Client: Which surface of the nematode OV-16 antigen does this 66-residue minibinder cover?

Target sequence: MADIAAAFAQHEITPKIIENAPKQKLHLCWDGIQVEPGMTLQVRNLKNAPRWALPGADPESIYTVLMIDPDNLSRKNPSVAEWLHWLVCNIPASNIIDGINGGQHQMAYGSPAPGPRTDLHRYVILMWEHQGRRISVPKPSSRAKFNVKQFIEKNKLGDPIAGNFFLAQHEG

Starting binder: GIDLANPTEAEKRALGKELAKEVRKVDDLIKLLAKYKSKFKSENDLSRFEPLAFYFFQEALEEAEQ

Structure prediction before any mutation:
Amino acid sequence: MADIAAAFAQHEITPKIIENAPKQKLHLCWDGIQVEPGMTLQVRNLKNAPRWALPGADPESIYTVLMIDPDNLSRKNPSVAEWLHWLVCNIPASNIIDGINGGQHQMAYGSPAPGPRTDLHRYVILMWEHQGRRISVPKPSSRAKFNVKQFIEKNKLGDPIAGNFFLAQHEG
Amino acid sequence: GIDLANPTEAEKRALGKELAKEVRKVDDLIKLLAKYKSKFKSENDLSRFEPLAFYFFQEALEEAEQ
């Protein structure tokens, strides 16, 4: 709703990383921790993939989920951004509650590992609906320099229907 | 060797310096790190290592330029 768009703009995720904010929060949970946009989380609690949910998902649709860090190596010097943490394509609606068992995992979940003295990194999770049309995405050869805008354009994904983000930093 | 699952900060810096002796460009580092994939027990362990390897590699290059 308006709160997620304001958070995305406040944290400069829009328009720099994606053109328009999602209209709906993607529900994310790590071990009982429910993520609110802009929340600071501890890296040690993010080792395993989160559960996700999208209330009101269209049972006839197909989804793609992406998790990236635009601040690698740091927000001030993002020389290898965007860092690809997770890419699951062509998820049937029946698997939206936990996408781990559904869809094509073109990049396995890689937990946040921000470098020391790089301050807070933003971790952005985006979901697209492609209304029953499947997309063809080859497995990326590297997590470095992913290019979210090119990914969106190449696959004709448009604006994400849902998303979330959190902040985290090195924990020594 | 280094315990790649839980290296100390000193071990990470030493690895960064060794990588910087081997290659000078990020694209070449990507290729070099592909050779280390077999040394990791899981994809998640590899994925936690890679961003730190890039960080300490860049740190070592900047120190060499000073």
């Amino acid at each position: 709703m308006a709160d997620i768009a304001a958070a995305f703009a406040q944290h400069e995720i829009t328009p720099k990383i994606i053109e328009n904010a999602p209209k709906q929060k993607l529900h994310l949970c790590w071990d009982g921790i429910q993520v609110e946009p802009g929340m600071t989380l501890q890296v040690r609690n993010l080792k395993n993939a989160p559960r996700w949910a999208l209330p009101g998902a269209d049972p006839e649709s197909i989804y793609t989920v992406l998790m990236i860090d635009p601040d690698n190596l740091s927000r001030k010097n993002p020389s290898v951004a965007e860092w690809l943490h997770w890419l699951v394509c062509n998820i049937p609606a029946s698997n939206i509650i936990d996408g781990i068992n559904g869809g094509q995992h073109q990049m396995a979940y890689g937990s946040p590992a921000p470098g020391p003295r790089t301050d807070l990194h933003r971790y952005v999770i985006l979901m697209w609906e492609h209304q029953g049309r499947r997309i063809s995405v080859p497995k990326p050869s590297s997590r470095a320099k992913f290019n979210v805008k090119q990914f969106i354009e190449k696959n004709k994904l448009g604006d994400p229907i849902a998303g979330n983000f959190f902040l985290a930093q090195h924990e020594g | 060797g280094i315990d790649l699952a839980n290296p100390t900060e000193a071990e990470k810096r030493a690895l960064g310096k060794e990588l910087a002796k081997e290659v000078r460009k990020v694209d070449d580092l990507i290729k070099l790190l592909a050779k280390y994939k077999s040394k990791f027990k899981s994809e998640n362990d590899l994925s936690r290592f890679e961003p730190l390897a890039f960080y300490f590699f860049q740190e070592a290059l900047e120190e060499a330029e000073q």

Consultant: The site is mostly loops, including L73, V80, S111 to T118 and S141 to K145, around the strand residues W83 and H85. All structures and binding changes here are computed, not observed. The starting binder has no reliable pose.

Client: Relative to that parent, is the candidate with R13E and L52R a tighter or looser binder?

Consultant: Looser, by prediction. The swaps reverse a charge on helix 1 and add one on helix 3. Neither design docks convincingly, so contacts cannot say why.

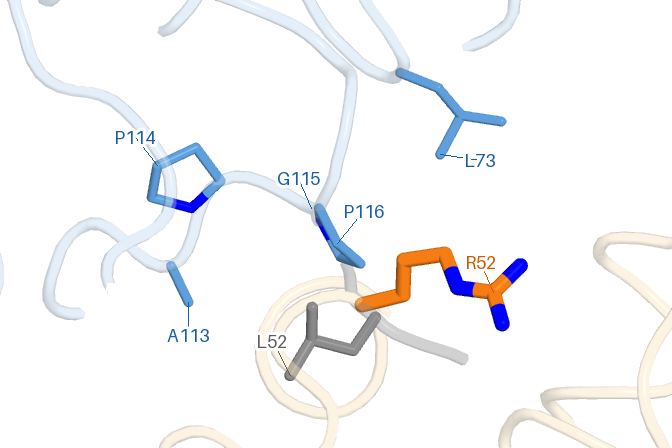
L52R near target L73 and A113 to P116, with the old side chain gray, the new one orange and target residues blue. Dashes in these pictures mark polar contacts in a single prediction; the discussion ignores those that don't recur across predictions.

Client: With F56V, does the binder become less sticky?

Consultant: Yes, it is predicted to. Helix 3 trades an aromatic ring for a small branched side chain, and the pose remains uncertain.

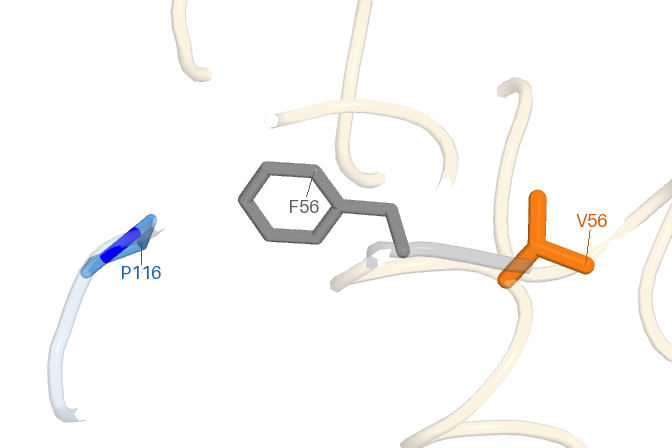
F56V with target P116.

Client: What's the binding outcome of R13Y with V26L?

Consultant: A predicted reduction. Helix 1 loses a charge and helix 2 gains bulk, again without a dependable pose to interpret.

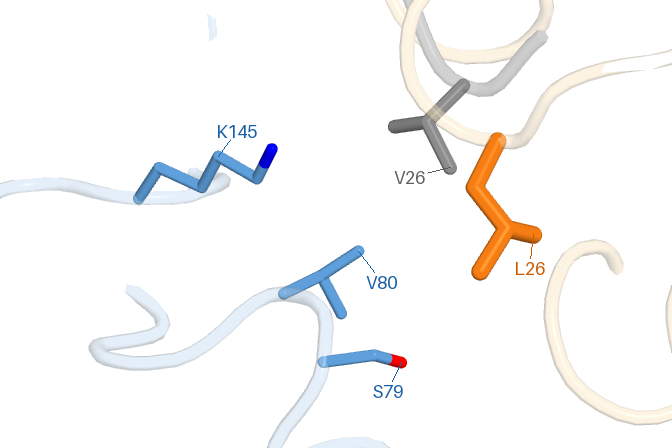
V26L with target S79, V80 and K145.

Client: How does F56Y affect complex formation?

Consultant: Complex formation is predicted to be favored. A credible pose appears, with Y56 against the target's P116. Aromatic rings stack well on proline, though that leaves the added hydroxyl's benefit unexplained. This candidate becomes the parent.

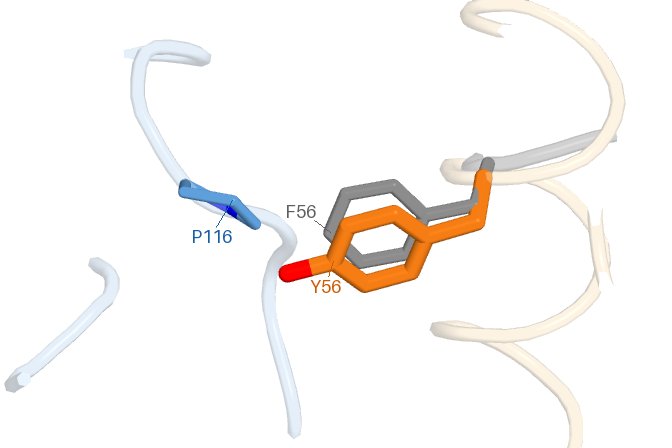
F56Y with target P116.

Client: Do N44R, E50Q and E59R together make it tighter or looser?

Consultant: Much looser in the prediction, with no settled pose. In the parent's helix 3, N44 grazes the target's K47, E50 lies against W83 and E59 forms a salt bridge with R117. The new arginines could be repelled by K47 and R117, but no swap is isolated.

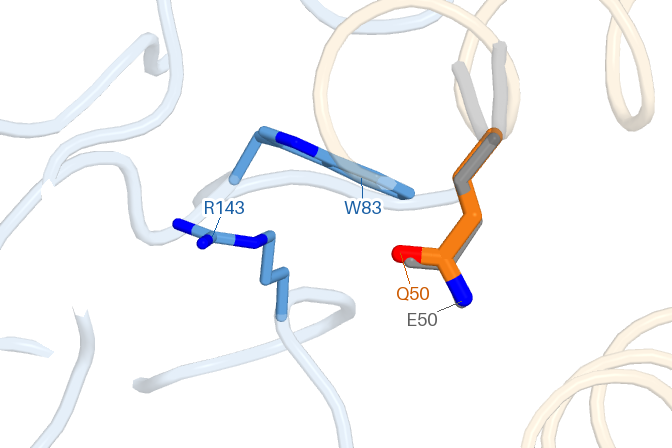
E50Q with target W83 and R143.

Client: Is it less sticky with V26L and E50Y?

Consultant: Yes, far less, as modelled. The parent's V26 rests on the target's V80, and E50 on W83. Both grow, and the pose dissolves; either might crowd its partner.

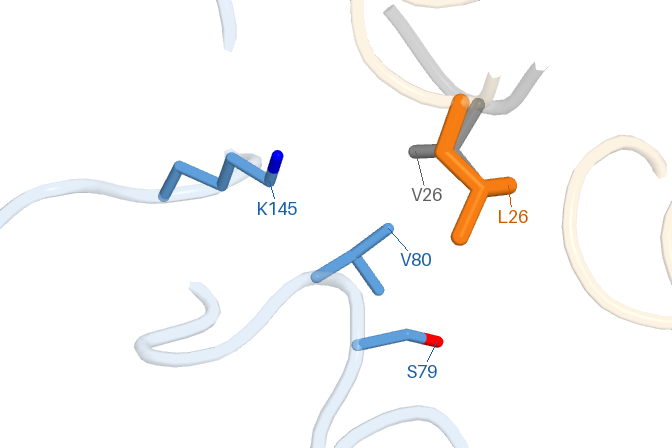
V26L with target S79, V80 and K145.

Client: What comes of P51I, L52Y and Q58F?

Consultant: A predicted improvement. I51 keeps proline's contact with the target's W83 and adds A113. Y52 settles on A113, which leucine only brushed. F58 extends glutamine's contact with L73 to S79 and V80. The binder's N44 and R48 also gain hydrogen bonds around target S111, while V26 leaves V80.

Better nonpolar coverage probably helps, as might removing a proline from helix 3, but the credit cannot be divided. All three swaps carry forward.

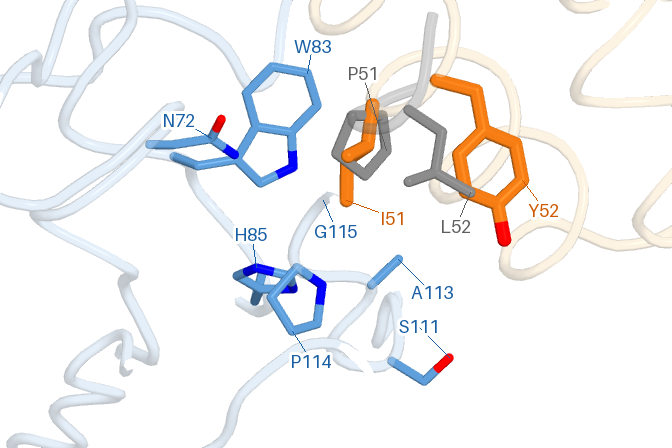
P51I and L52Y with target W83, H85 and A113 to G115.

Client: What does E50I alone do to complex formation?

Consultant: It is predicted to be strongly disfavored. Glutamate lay against the target's W83; with isoleucine, no reliable pose remains. Every replacement so far removes the negative charge, so I suspect it matters on this arginine- and lysine-bearing surface, although the W83 contact doesn't establish that.

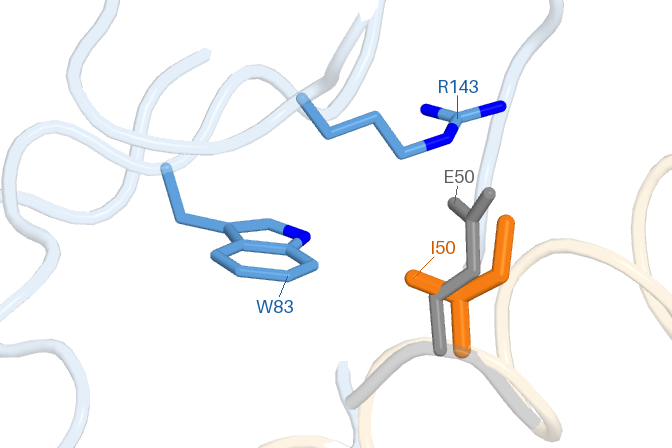
E50I with target W83 and R143.

Client: Tighter or looser with A10E and Y55F?

Consultant: Much tighter, by prediction. Position 10, on helix 1, has no lasting target contact either way. The binder's Y55 lay on G115 and P116, hydrogen bonding to R117 and the P116 backbone. F55 gives up those bonds, keeps the packing and adds L73 and T118. Elsewhere, V26 returns to V80 and N44 bonds to the K47 backbone, while R48 loses its hydrogen bonds.

The ring may seat better without its hydroxyl, though A10E could contribute. Both swaps join the parent.

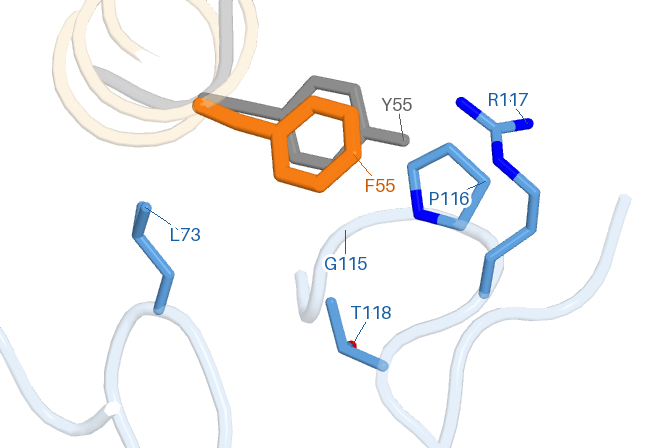
Y55F with target L73 and G115 to T118.

Client: Do P7M and K12F make it less sticky?

Consultant: No, it is predicted to be about equally sticky. Neither the loop position nor the helix 1 position steadily touches the target, before or after. The binder's E9 gains a salt bridge to R117 and Y52 a hydrogen bond to H170, while F55 slips off G115. The parent stays.

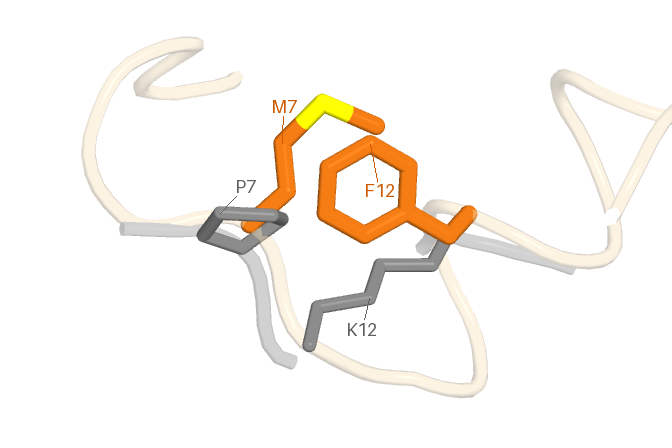
P7M and K12F, with no target residue close enough to draw.

Client: What's the outcome of P7M, K17R and E22Q?

Consultant: A large predicted reduction. None of these loop or helix 1 positions holds a target contact in either design. Yet the binder's V26 leaves V80 and F55 leaves L73, while R48 regains hydrogen bonds around S111. An indirect shift in seating is possible, but the cause is unclear.

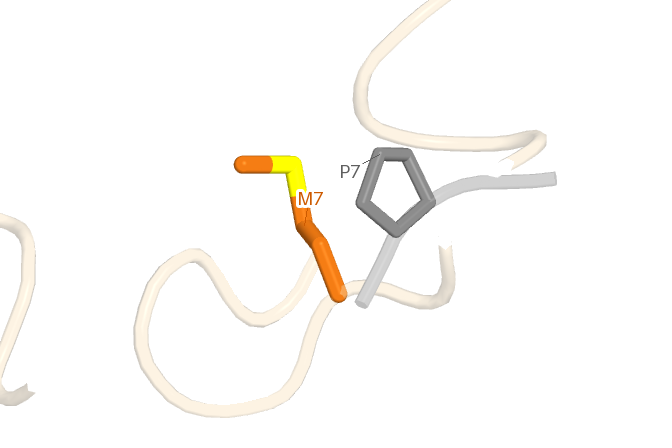
P7M, with the old binder laid onto the new pose and no target residue close enough to draw.

Client: How does complex formation fare with E43M, N44S and F55V?

Consultant: It is strongly disfavored in the model, and no trustworthy pose survives. The parent's E43 touches target A108, N44 hydrogen bonds to K47 and S111, and F55 spans L73, G115, P116 and T118. Serine and valine may be too short for those jobs, but the three effects are inseparable.

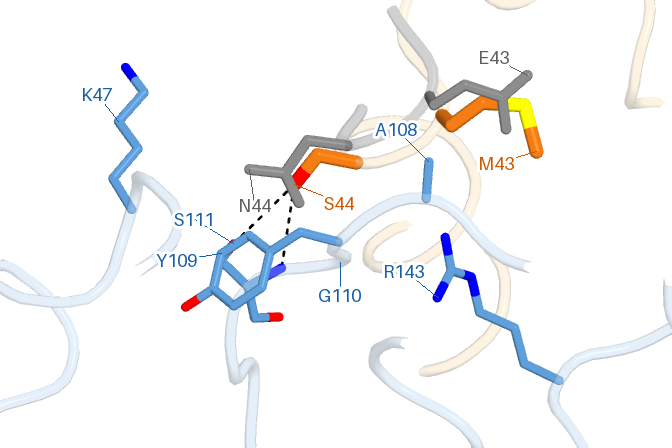
N44S and E43M with target K47, A108 to S111 and R143.

Client: Is the E22Q and A64L candidate tighter or looser?

Consultant: Neither; predicted affinity roughly matches the parent, which stays. These positions on helices 1 and 3 remain out of steady contact with the target. That makes E22Q a less likely culprit for the earlier drop, without proving K17R responsible.

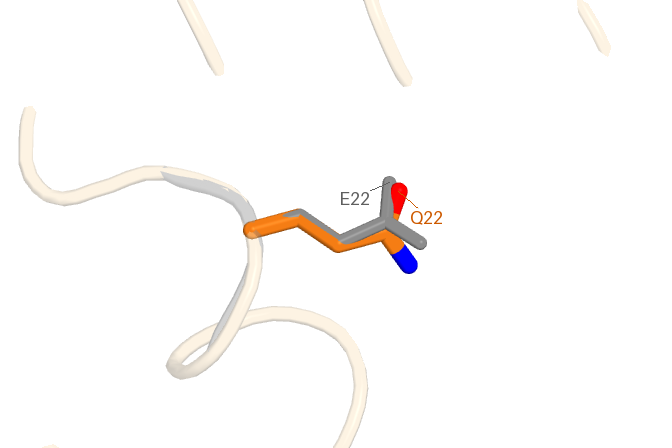
E22Q, with no target residue close enough to draw.

Client: Does R13K make the binder less sticky?

Consultant: No, about equally sticky, as computed. The binder's R13 sits near the target's like-charged R117, whereas lysine makes no persistent contact. That apparent repulsion seems to cost little, and R13 is kept.

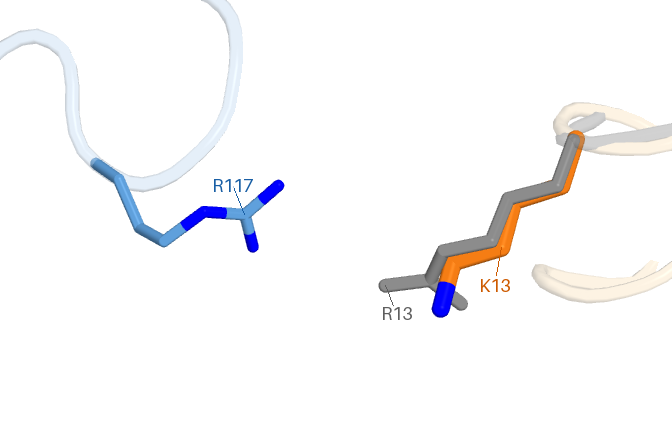
R13K with target R117.

Client: What's the binding outcome of R48G?

Consultant: A large predicted reduction. Arginine lies against the target's A113, and glycine loses that contact. The binder's V26 also leaves V80, and S47 trades packing on R143 for a hydrogen bond to W83. Even a new salt bridge from E43 to R143 doesn't compensate. Arginine's long side chain probably provides useful packing, and glycine may also loosen helix 3.

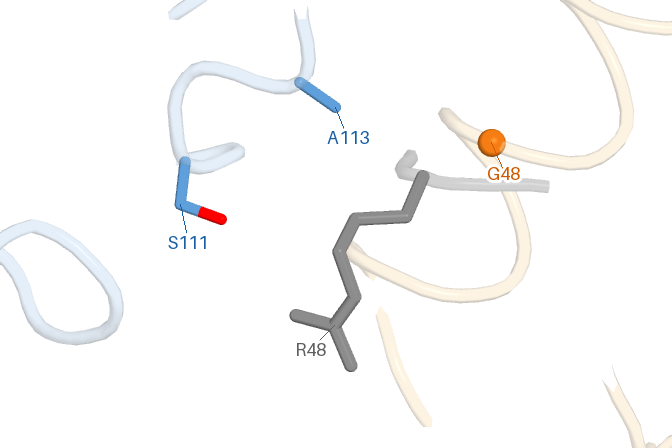
R48G with target S111 and A113.

Client: What do I30F and I51L do to complex formation?

Consultant: It is predicted to be strongly disfavored. L51 touches the target's W83 and A113, as isoleucine did. On helix 2, F30 extends isoleucine's contact with S142 to S141, but the binder's D27 loses its salt bridge to K145.

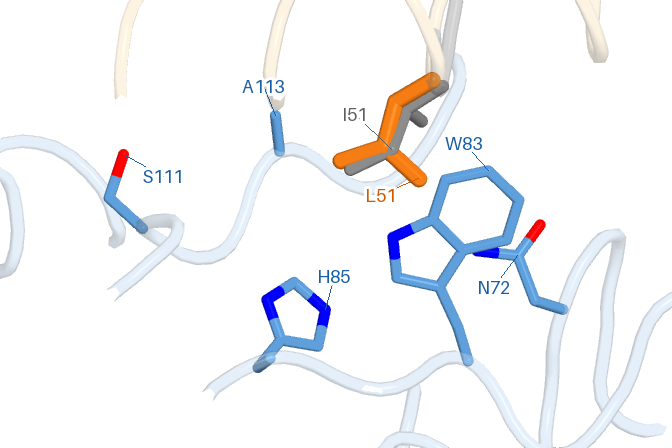
I51L with target W83, H85 and A113.

Client: And is I30L with I51L tighter or looser than the parent?

Consultant: Neither, by prediction, so the parent stands. L30 keeps the target's S142 and L51 keeps W83 and A113, though F55 loses L73. Only position 30 differs from the previous candidate, which implicates phenylalanine there. Its bulk may pull D27 away from K145.

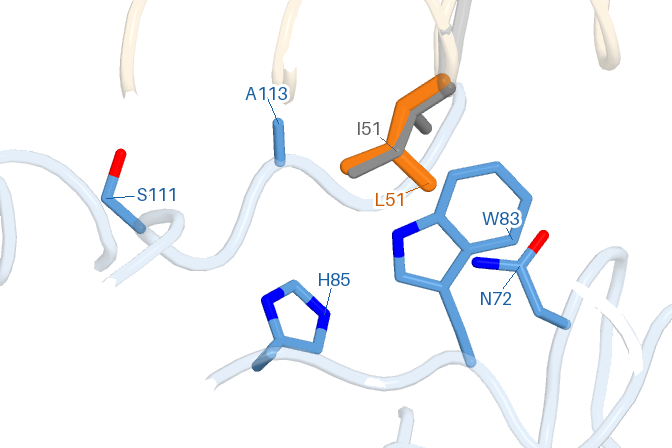
I51L with target W83, H85 and A113.

Client: Is the binder less sticky with S47W?

Consultant: Yes, far less in the prediction. The small serine on helix 3 fits against the target's R143, and tryptophan leaves no convincing pose. There is probably no room for so large a ring.

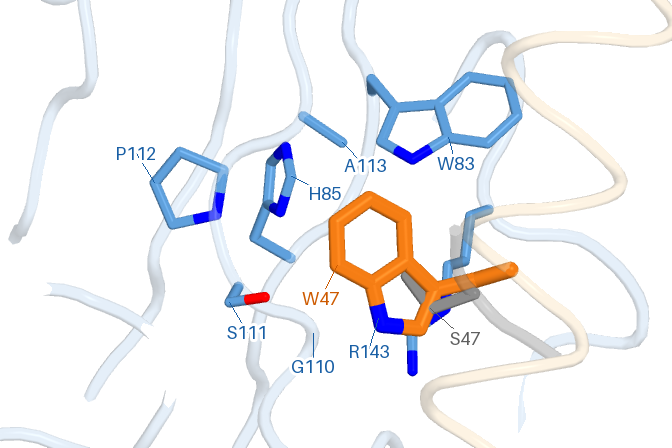
S47W with target W83, S111 and R143.

Client: What results from E50F, F54L and E59M?

Consultant: A large predicted reduction, with the pose lost. The parent's E50 touches target W83, F54 covers V80 and W83, and E59 pairs with R117. Methionine cannot form that salt bridge and leucine offers less surface, but replacing E50 might suffice to explain the drop.

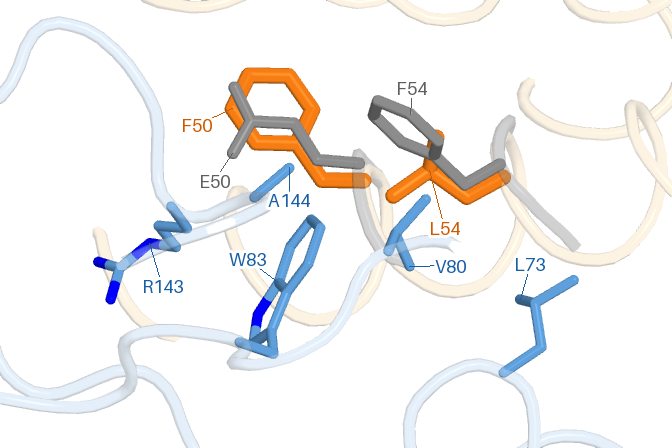
F54L and E50F with target V80, W83 and R143.

Client: Which design is best overall?

Consultant: The parent carrying A10E, P51I, L52Y, Y55F, F56Y and Q58F. It is predicted to bind far better than the start, with a confidently modelled interface.

Final binder: GIDLANPTEEEKRALGKELAKEVRKVDDLIKLLAKYKSKFKSENDLSRFEIYAFFYFFEALEEAEQ

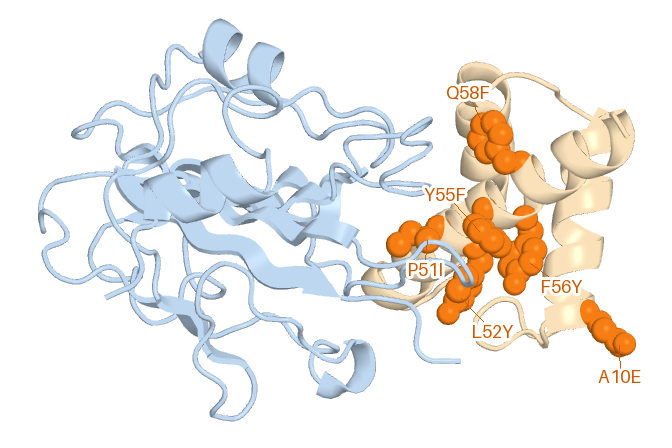
The final complex, with the target pale blue, the binder pale orange and side chains that differ from the start as orange spheres.

Client: So what does this target want from a binder?

Consultant: The predictions favor a nonpolar face on helix 3: isoleucine or leucine at 51 against the target's W83 and A113, and phenylalanines at 54, 55 and 58 covering L73, V80, W83 and the P116 loop. Tyrosine at 56 is preferred to phenylalanine, although its P116 contact doesn't persist in the final design. On helix 2, V26 meets V80, and a medium aliphatic residue at 30 suits S142.

Around that face, they favor keeping the binder's E50 against W83, R48 against A113 and a small residue at 47 beside R143. N44 supplies hydrogen bonds, while D27 and E59 pair with the target's K145 and R117, though none of these three is changed alone.

They argue against replacing E50, glycine at 48, and large rings at 30 or 47. Added hydrophobicity appears useful only where it fits, and even swaps away from the interface can carry a predicted cost.